User: The target is a phospholipase/carboxylesterase/thioesterase domain-containing protein.

Target sequence: MTQLLETIEIETAPNPTAAVIWMHGLGADGNDFAPVVPELELRDLPAIRFIFPHAQMMPVTINNGYVMRAWYDVTYGDLEGESDKRADEKGVRASQAAIEMLIAQENQRGIKTRNIPGGHFKLPHPWPGQTPPGGQDNRYC

Starting minibinder: MGSFLILLFQDGEDGIIRIVEILPGVSREEALEVLREFLRFTLENPGIPFKDSASEKIKKLVRVFEDDDDFYLFQSEQ

Co-folded model of the target and the binder:
């Protein structure tokens, strides 16, 4: 049974009626964007619970196997786009399950979302944290 | 890879999930603008997709996942 990810939570007001799960980029952690919340000045909006999960630690192939926080491994095939699937399928599914558990927790805490019979939250298939073609390195703000 | 925002909220009896990626290379100040516009618009106008109303400036900073397409894509092998 997958346990809930460790998270940082910030509520803008009591009794939240909306939640934001904010997934950090490759190699960061849940602290990356947490400081942004006080700067947003959302006092006139409904109360929001911000949830910043920390991804699991894993070796990342494109970073010489260095262990860092990642939602899934990124391989050189992913960068080259040579095959129909090069993302770490097991890692993607594990992260999807972990995020689904966080969504379910928010549903239990009163922020109901639509139930999908047999469905799961599926991570978009992104190019995670990559340098754009042409050598620009704009992966993080 | 940028960061992903998954907003959970309700519009009446409907539970809604909205997903936005803040693209790589977006500055901190730009991310604040994106987040303010995204959250304010979506929570004040729950029936209207952000993609249809985001300013041209914001559209260049994000990728918005549509409700129906994202919802369909998130169904697993069940």
């Amino acid at each position: 049974m997958t346990q809930l990810l460790e998270t940082i939570e910030i509520e803008t007001a009591p009794n939240p009626t909306a939640a934001v799960i904010w997934m950090h980029g490759l190699g960061a952690d849940g602290n990356d964007f947490a400081p942004v919340v006080p700067e947003l000045e959302l006092r006139d909006l409904p109360a929001i619970r911000f949830i910043f999960p920390h991804a699991q630690m894993m070796p990342v192939t494109i970073n010489n196997g260095y262990v860092m926080r990642a939602w899934y491994d990124v391989t050189y095939g992913d960068l080259e786009g040579e095959s129909d699937k090069r993302a770490d399928e097991k890692g993607v599914r594990a992260s999807q399950a972990a995020i689904e558990m966080l969504i379910a927790q928010e549903n239990q805490r009163g922020i109901k979302t639509r139930n999908i019979p047999g469905g799961h939250f599926k991570l978009p298939h992104p190019w995670p944290g990559q340098t754009p073609p042409g050598g620009q390195d704009n992966r993080y703000c | 890879m940028g960061s992903f925002l998954i907003l959970l909220f309700q519009d009446g009896e409907d539970g809604i999930i909205r997903i936005v990626e803040i693209l790589p290379g977006v500055s901190r100040e730009e991310a604040l603008e994106v987040l303010r516009e995204f959250l304010r618009f979506t929570l004040e106008n729950p029936g209207i997709p952000f993609k249809d109303s985001a300013s041209e400036k914001i559209k260049k900073l994000v990728r918005v996942f549509e409700d129906d397409d994202d919802f369909y894509l998130f169904q697993s092998e069940q």

The structures and outcomes here are all computed predictions, not laboratory measurements.

The first binder mutant is F9->P + I17->E + D70->G. F9 rests on target A18, I17 on target T113, and D70 has no stable contact. How does it stack up against the start on predicted binding?

Model: Behind it, so the start remains the working design. Both contacts vanish and the binder sits differently. Proline may disrupt the first strand, and glutamate may suit the second poorly, but their effects can't be separated.

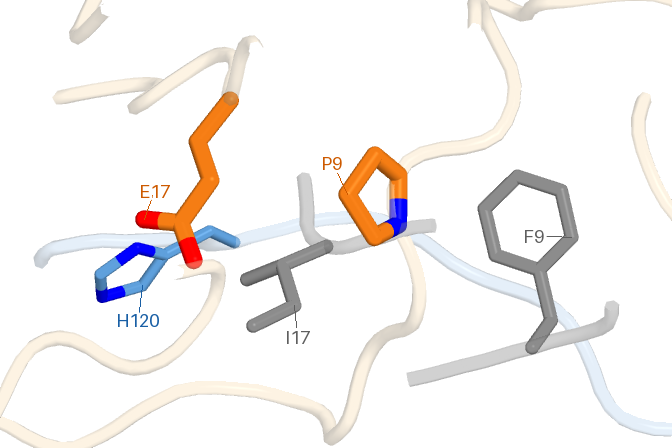
I17->E and F9->P with target H120, the old binder overlaid on the new pose, with old side chains gray, new ones orange and target residues blue. Throughout, dashed lines are the polar contacts of just the one model drawn; the text goes by what most predictions agree on, which may be fewer bonds.

User: V26->P + L73->F + E77->N changes three loop residues without lasting contacts. True or false: it is predicted to favor binding.

Model: False; it is predicted to disfavor binding. F73 reaches target V92, but the binder shifts, its F4 losing packing against target M23 and its I6 against target I21 and F121. One loop contact probably can't repay those strand losses.

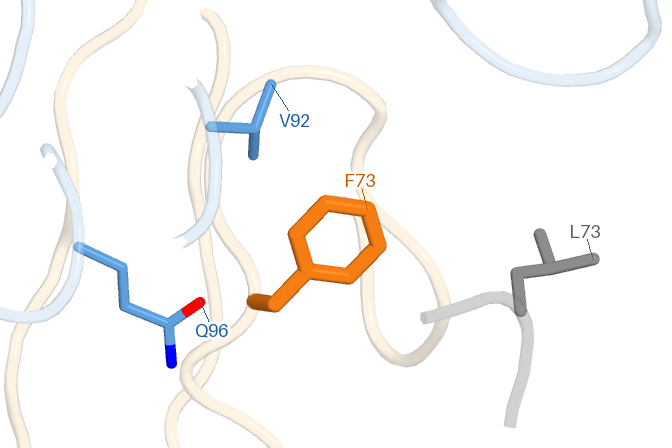
L73->F with target V92 and Q96, the old binder overlaid on the new pose.

User: In I19->R + V26->L + Q78->F, only I19 starts with a partner, target F121. Is the binder expected to bind better?

Model: No, worse. R19 still meets F121, and the binder's tail finds target Y72 and L26. However, binder S3, F4 and I6 lose packing against target F33, P124 and I21, respectively, so a loosened first strand may be the cost.

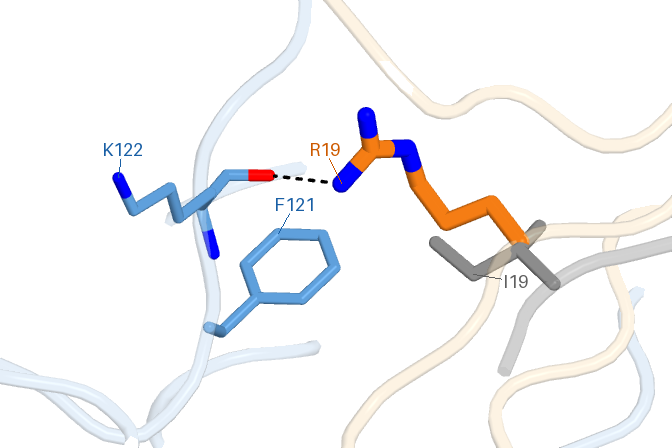
I19->R with target F121 and K122.

User: Next is R36->K + Q75->M + Q78->N. Helix residue R36 hydrogen-bonds to the backbone of target E39 and L40; neither glutamine has a regular partner. Is predicted binding lower or higher?

Model: Neither; essentially the same, so the working design stays. K36 lies against target L40 and forms a salt bridge with E41, plausibly replacing arginine's hydrogen bonds. N78 only grazes the target, and M75 stays free.

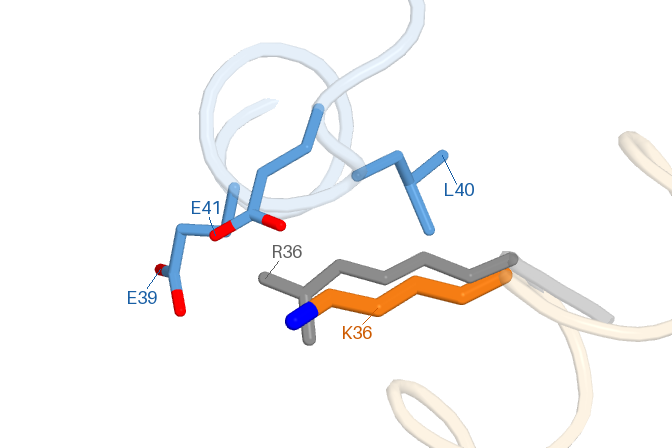
R36->K with target E39, L40 and E41.

User: In M1->A + F65->I + Q75->H, M1 brushes target G25 and L26, third-strand F65 rests on target P124, and Q75 is free. True or false: modelled binding is weaker than the working design's.

Model: False; it is roughly equal, and nothing is kept. A1 makes only glancing contacts, I65 holds onto P124, and H75 hydrogen-bonds to target H120. Binder R36 loses its bond to target L40, so gains and losses may cancel.

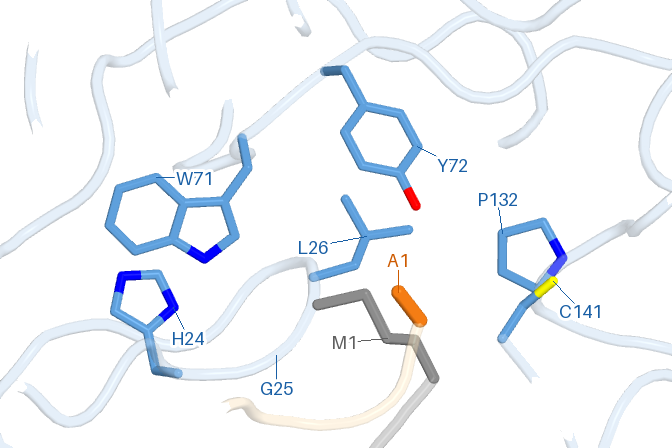
M1->A with target G25, L26, Y72, P132 and C141.

User: Consider F4->Y + I6->V + R28->Y. F4 and I6 pair with the backbone of target M23 and I21, their side chains together covering those residues, F121 and P124. Helix residue R28 forms a salt bridge with target E39. How does predicted binding compare with the working design's?

Model: It falls behind. The backbone pairing survives, Y4 meets target P124 and W127, and Y28 hydrogen-bonds to E39. V6, one carbon shorter, loses isoleucine's packing. That or the missing salt bridge could explain the drop.

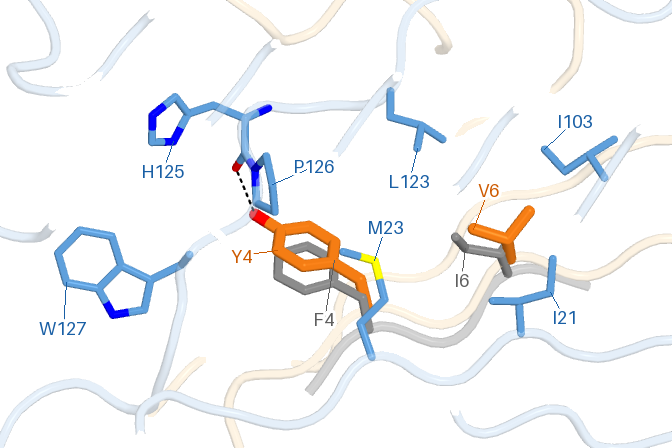
F4->Y and I6->V with target I21, M23, I103 and W127.

User: In R40->F + R63->E + Q78->R, only helix residue R40 starts engaged, forming a salt bridge with target D44 and leaning on L45. True or false: the mutations are expected to help binding.

Model: False; they are expected to hurt it. The binder docks differently, with R78 against target A28 and E63 free. F40 still touches D44 and L45 but cannot pair with the charge, a plausible contributor.

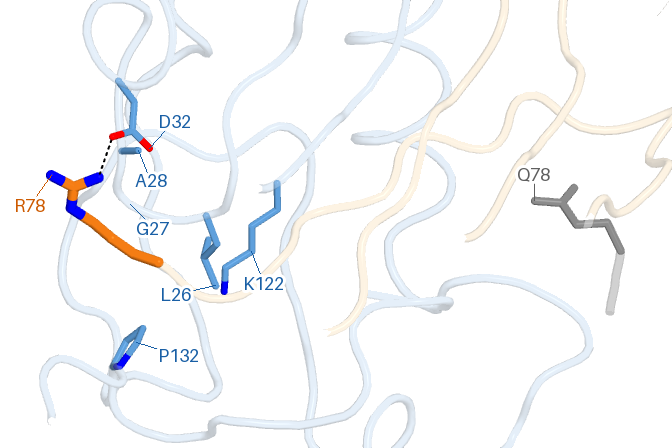
Q78->R with target G27, A28 and D32, the old binder overlaid on the new pose.

User: Now G15->K + F65->Y + S76->D. G15 skims target K112 and T113, F65 contacts target P124, and S76 has no partner. Does predicted binding improve?

Model: No, it is about the same, and the working design stands. K15 settles against K112 and T113 and pairs with the backbone of target R114. Y65 leaves P124, and binder I6 loses packing against target I21 and F121, perhaps offsetting the gain.

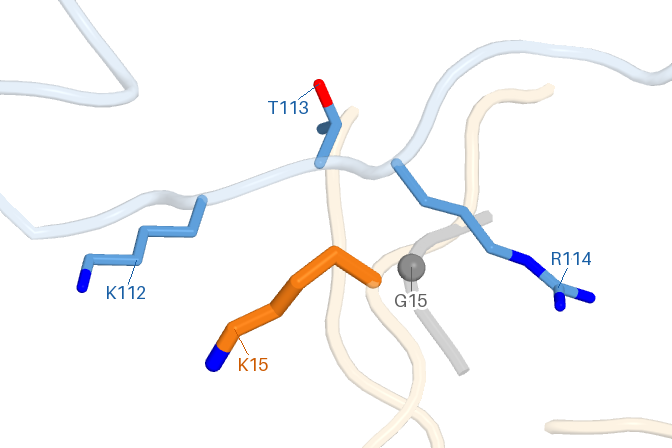
G15->K with target K112, T113 and R114.

User: In Q10->Y + L39->K + Q78->N, Q10 lies against target K112, helix residue L39 against target F50, and Q78 is free. Is computed binding lower or higher afterward?

Model: Much lower. No reliable bound arrangement emerges, so new contacts can't be described. Putting lysine's charge into a hydrophobic contact is a likely cause, though Q10->Y could also contribute.

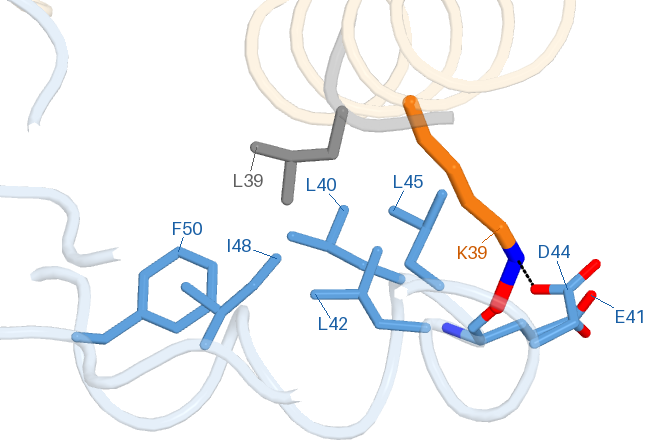
L39->K with target L40, L42, L45, I48 and F50.

User: Take I16->V + E44->K + F74->V. I16 grazes target T113, helix residue E44 sits on target L45 near the like-charged D44, and F74 has no stable contact. True or false: this mutant is predicted to bind less tightly.

Model: False; predicted binding is roughly equal, and it isn't adopted. K44 forms a salt bridge with D44, V74 meets target G119, H120 and F121, and V16 stays marginal. These contacts look helpful and don't explain the lack of gain.

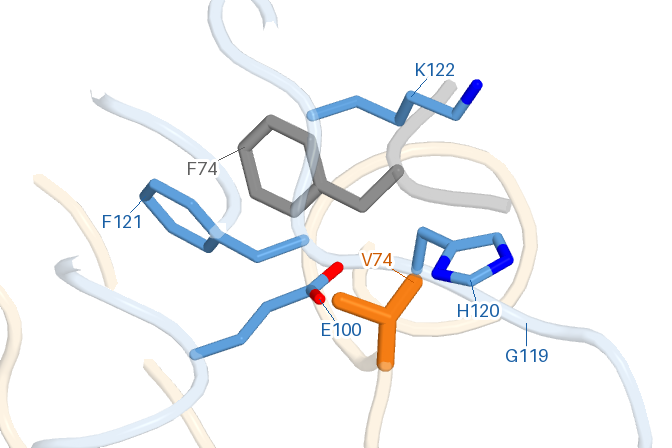
F74->V with target G119, H120 and F121, the old binder overlaid on the new pose.

User: In G15->S + I16->V + V26->H, G15 and I16 lightly touch the target around T113, while V26 is free. Where does the mutant stand against the working design on predicted binding?

Model: Behind it. S15 hydrogen-bonds to the backbone of target K112 and R114, while V16 and H26 add little. The binder shifts, separating its L8, Q10 and L39 from target E106, K112 and F50, respectively, which may outweigh the new bonds.

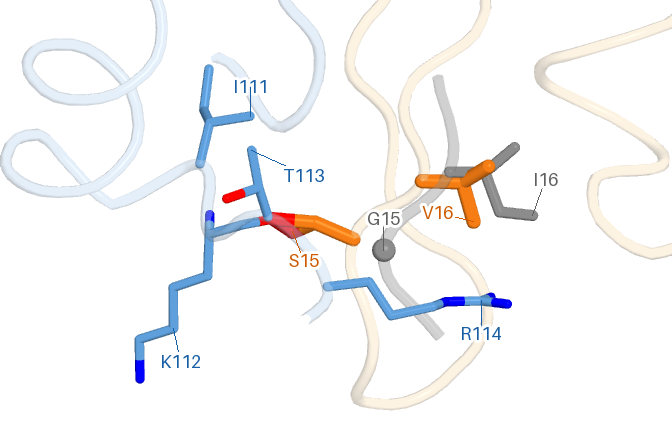
G15->S and I16->V with target I111, K112, T113 and R114.

User: I6->V + L8->M + F9->W alters the first strand. I6 contacts target I21, M23 and F121; L8 pairs with target A19 and touches I103, E106 and T113; F9 covers target A18. True or false: the predictions favor this mutant.

Model: False; they disfavor it. The binder adopts another pose, with V6 pairing with target H120 instead of I21, and M8 and W9 making only faint contact. The original side chains probably help hold this strand in place.

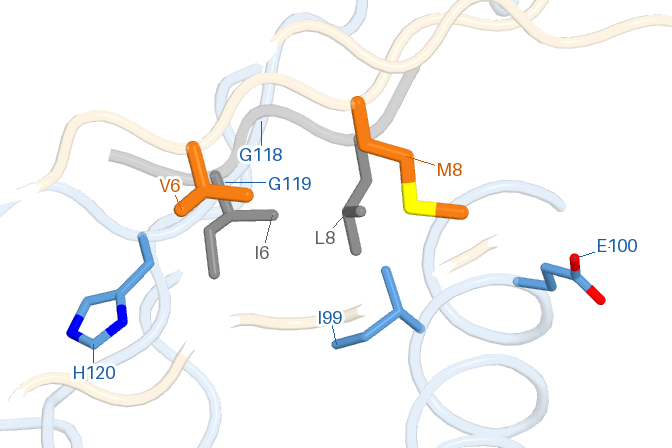
L8->M and I6->V with target G118, G119 and H120, the old binder overlaid on the new pose.

User: In Q10->P + I16->V + E77->R, Q10 rests on target K112, I16 grazes target T113, and E77 is free. Is the binder predicted to bind better?

Model: Yes, better, and this becomes the working design. P10 skims target T17 and A18, V16 stays peripheral, and R77 is free. As the binder shifts, its L8, R36 and L39 gain packing against target I111, E41 and L42, respectively, though some other packing is lost. The benefit may come from this reseating, but no single mutation can be credited.

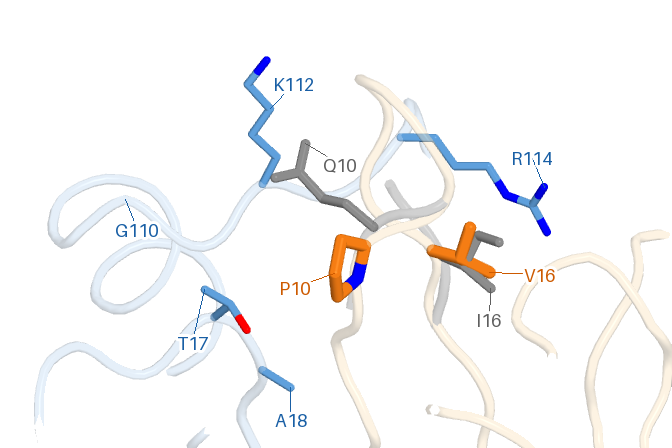
Q10->P and I16->V with target T17, A18, K112 and R114.

User: On that design comes V16->K + L32->I + R77->P. V16 brushes target K112 through R114, helix residue L32 contacts target V36 and E39, and R77 has no partner. Is predicted binding lower or higher?

Model: Higher, and all three carry forward. The pose shifts, I32 keeps only E39, P77 is free, and K16 sits near the like-charged target R114. These contacts don't account for the improvement.

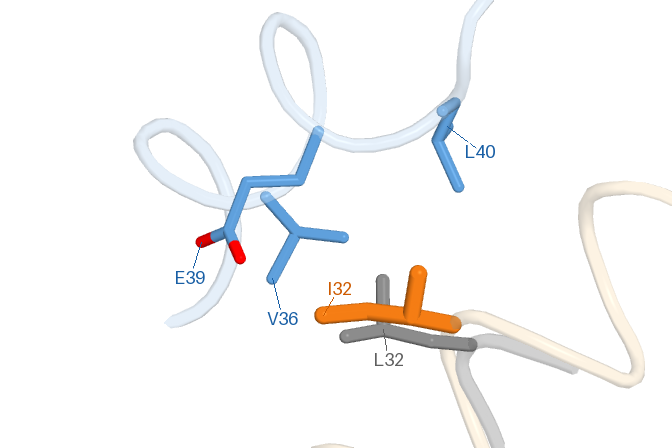
L32->I with target V36, E39 and L40.

User: Next is M1->Y + D68->T + Q75->F, all in loops. M1 now rests on target F33, D68 is free, and Q75 grazes target Y140. True or false: it is expected to bind less tightly than the working design.

Model: True, predicted binding is far weaker. T68 reaches target F121 and F75 target V92, but Y1 leaves F33, and binder L8 and L43 lose target I111 and P46. The new loop contacts may draw the binder out of a better position.

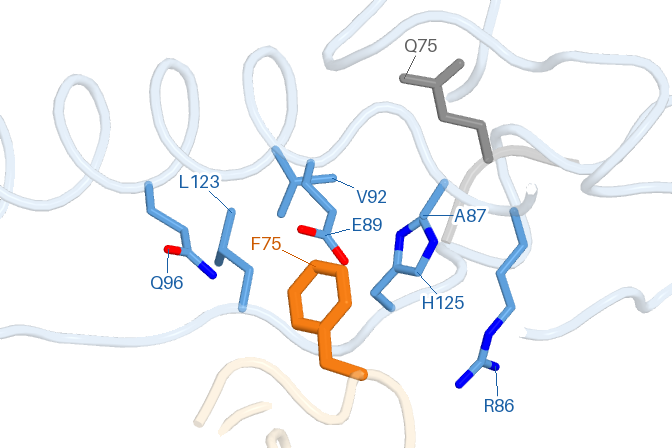
Q75->F with target E89, V92 and Q96, the old binder overlaid on the new pose.

User: In I17->E + D69->N + Y72->F, I17 nestles against target I103 and T113, D69 is free, and Y72 skims target K122, P124 and H125. How does it stack up against the working design on predicted binding?

Model: Far behind. E17 hardly reaches isoleucine's partners, N69 and F72 hold no contacts, and binder L8, L43 and F71 lose packing. Both mutants carrying I17->E fare worse, suggesting that this site prefers a hydrophobic side chain, though neither isolates it.

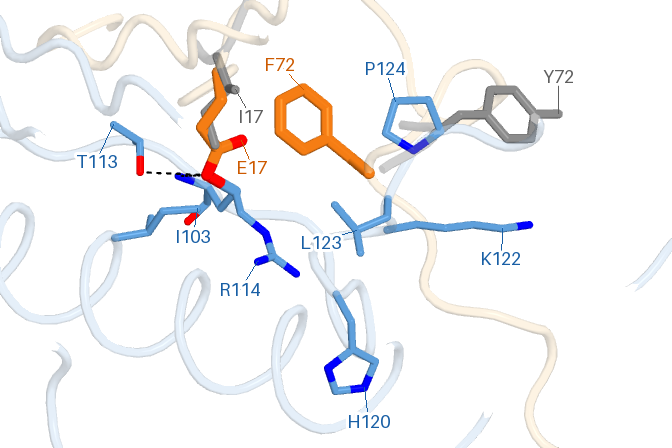
I17->E and Y72->F with target I103, T113, K122 and P124.

User: Which design is best overall?

Model: The one carrying Q10->P + I16->K + L32->I + E77->P relative to the start, with far better predicted binding and a confidently modelled interface.

Its sequence: MGSFLILLFPDGEDGKIRIVEILPGVSREEAIEVLREFLRFTLENPGIPFKDSASEKIKKLVRVFEDDDDFYLFQSPQ

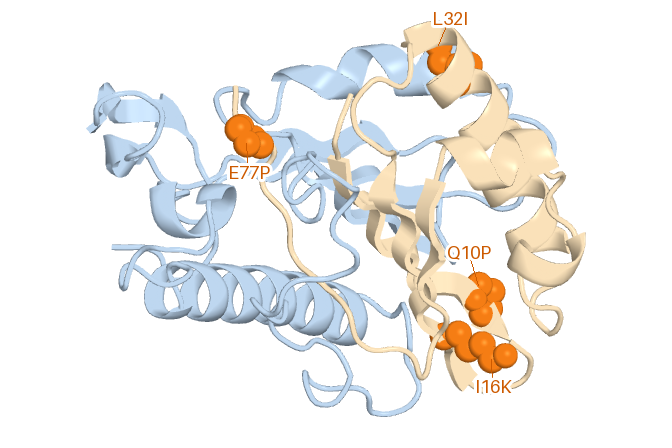
The final complex, target pale blue and binder pale orange, with side chains that differ from the start as orange spheres.

User: What does this target want from a binder?

Model: The predictions favor a strand whose F4, I6 and L8 pair with the backbone of target M23, I21 and A19. Hydrophobic side chains support it, with binder L8 and I17 against target I103 and T113, and binder I6 and I19 against target F121. Binder S3 adds a hydrogen bond to target W22.

On the helix, they favor leucines at 35, 39 and 43, facing target W22, L42, L45, P46 and I48. Positive side chains at binder 28, 36 and 40 meet target E39, E41 and D44, with lysine apparently tolerated at 36.

They disfavor mutants that put charge at binder 17, 19 or 39, shorten I6, replace F9 or remove the helix's salt bridges, although each such mutation comes with others. New contacts from the binder's tail bring no predicted gain in these mutants, so preserving the strand and helix packing appears to matter more.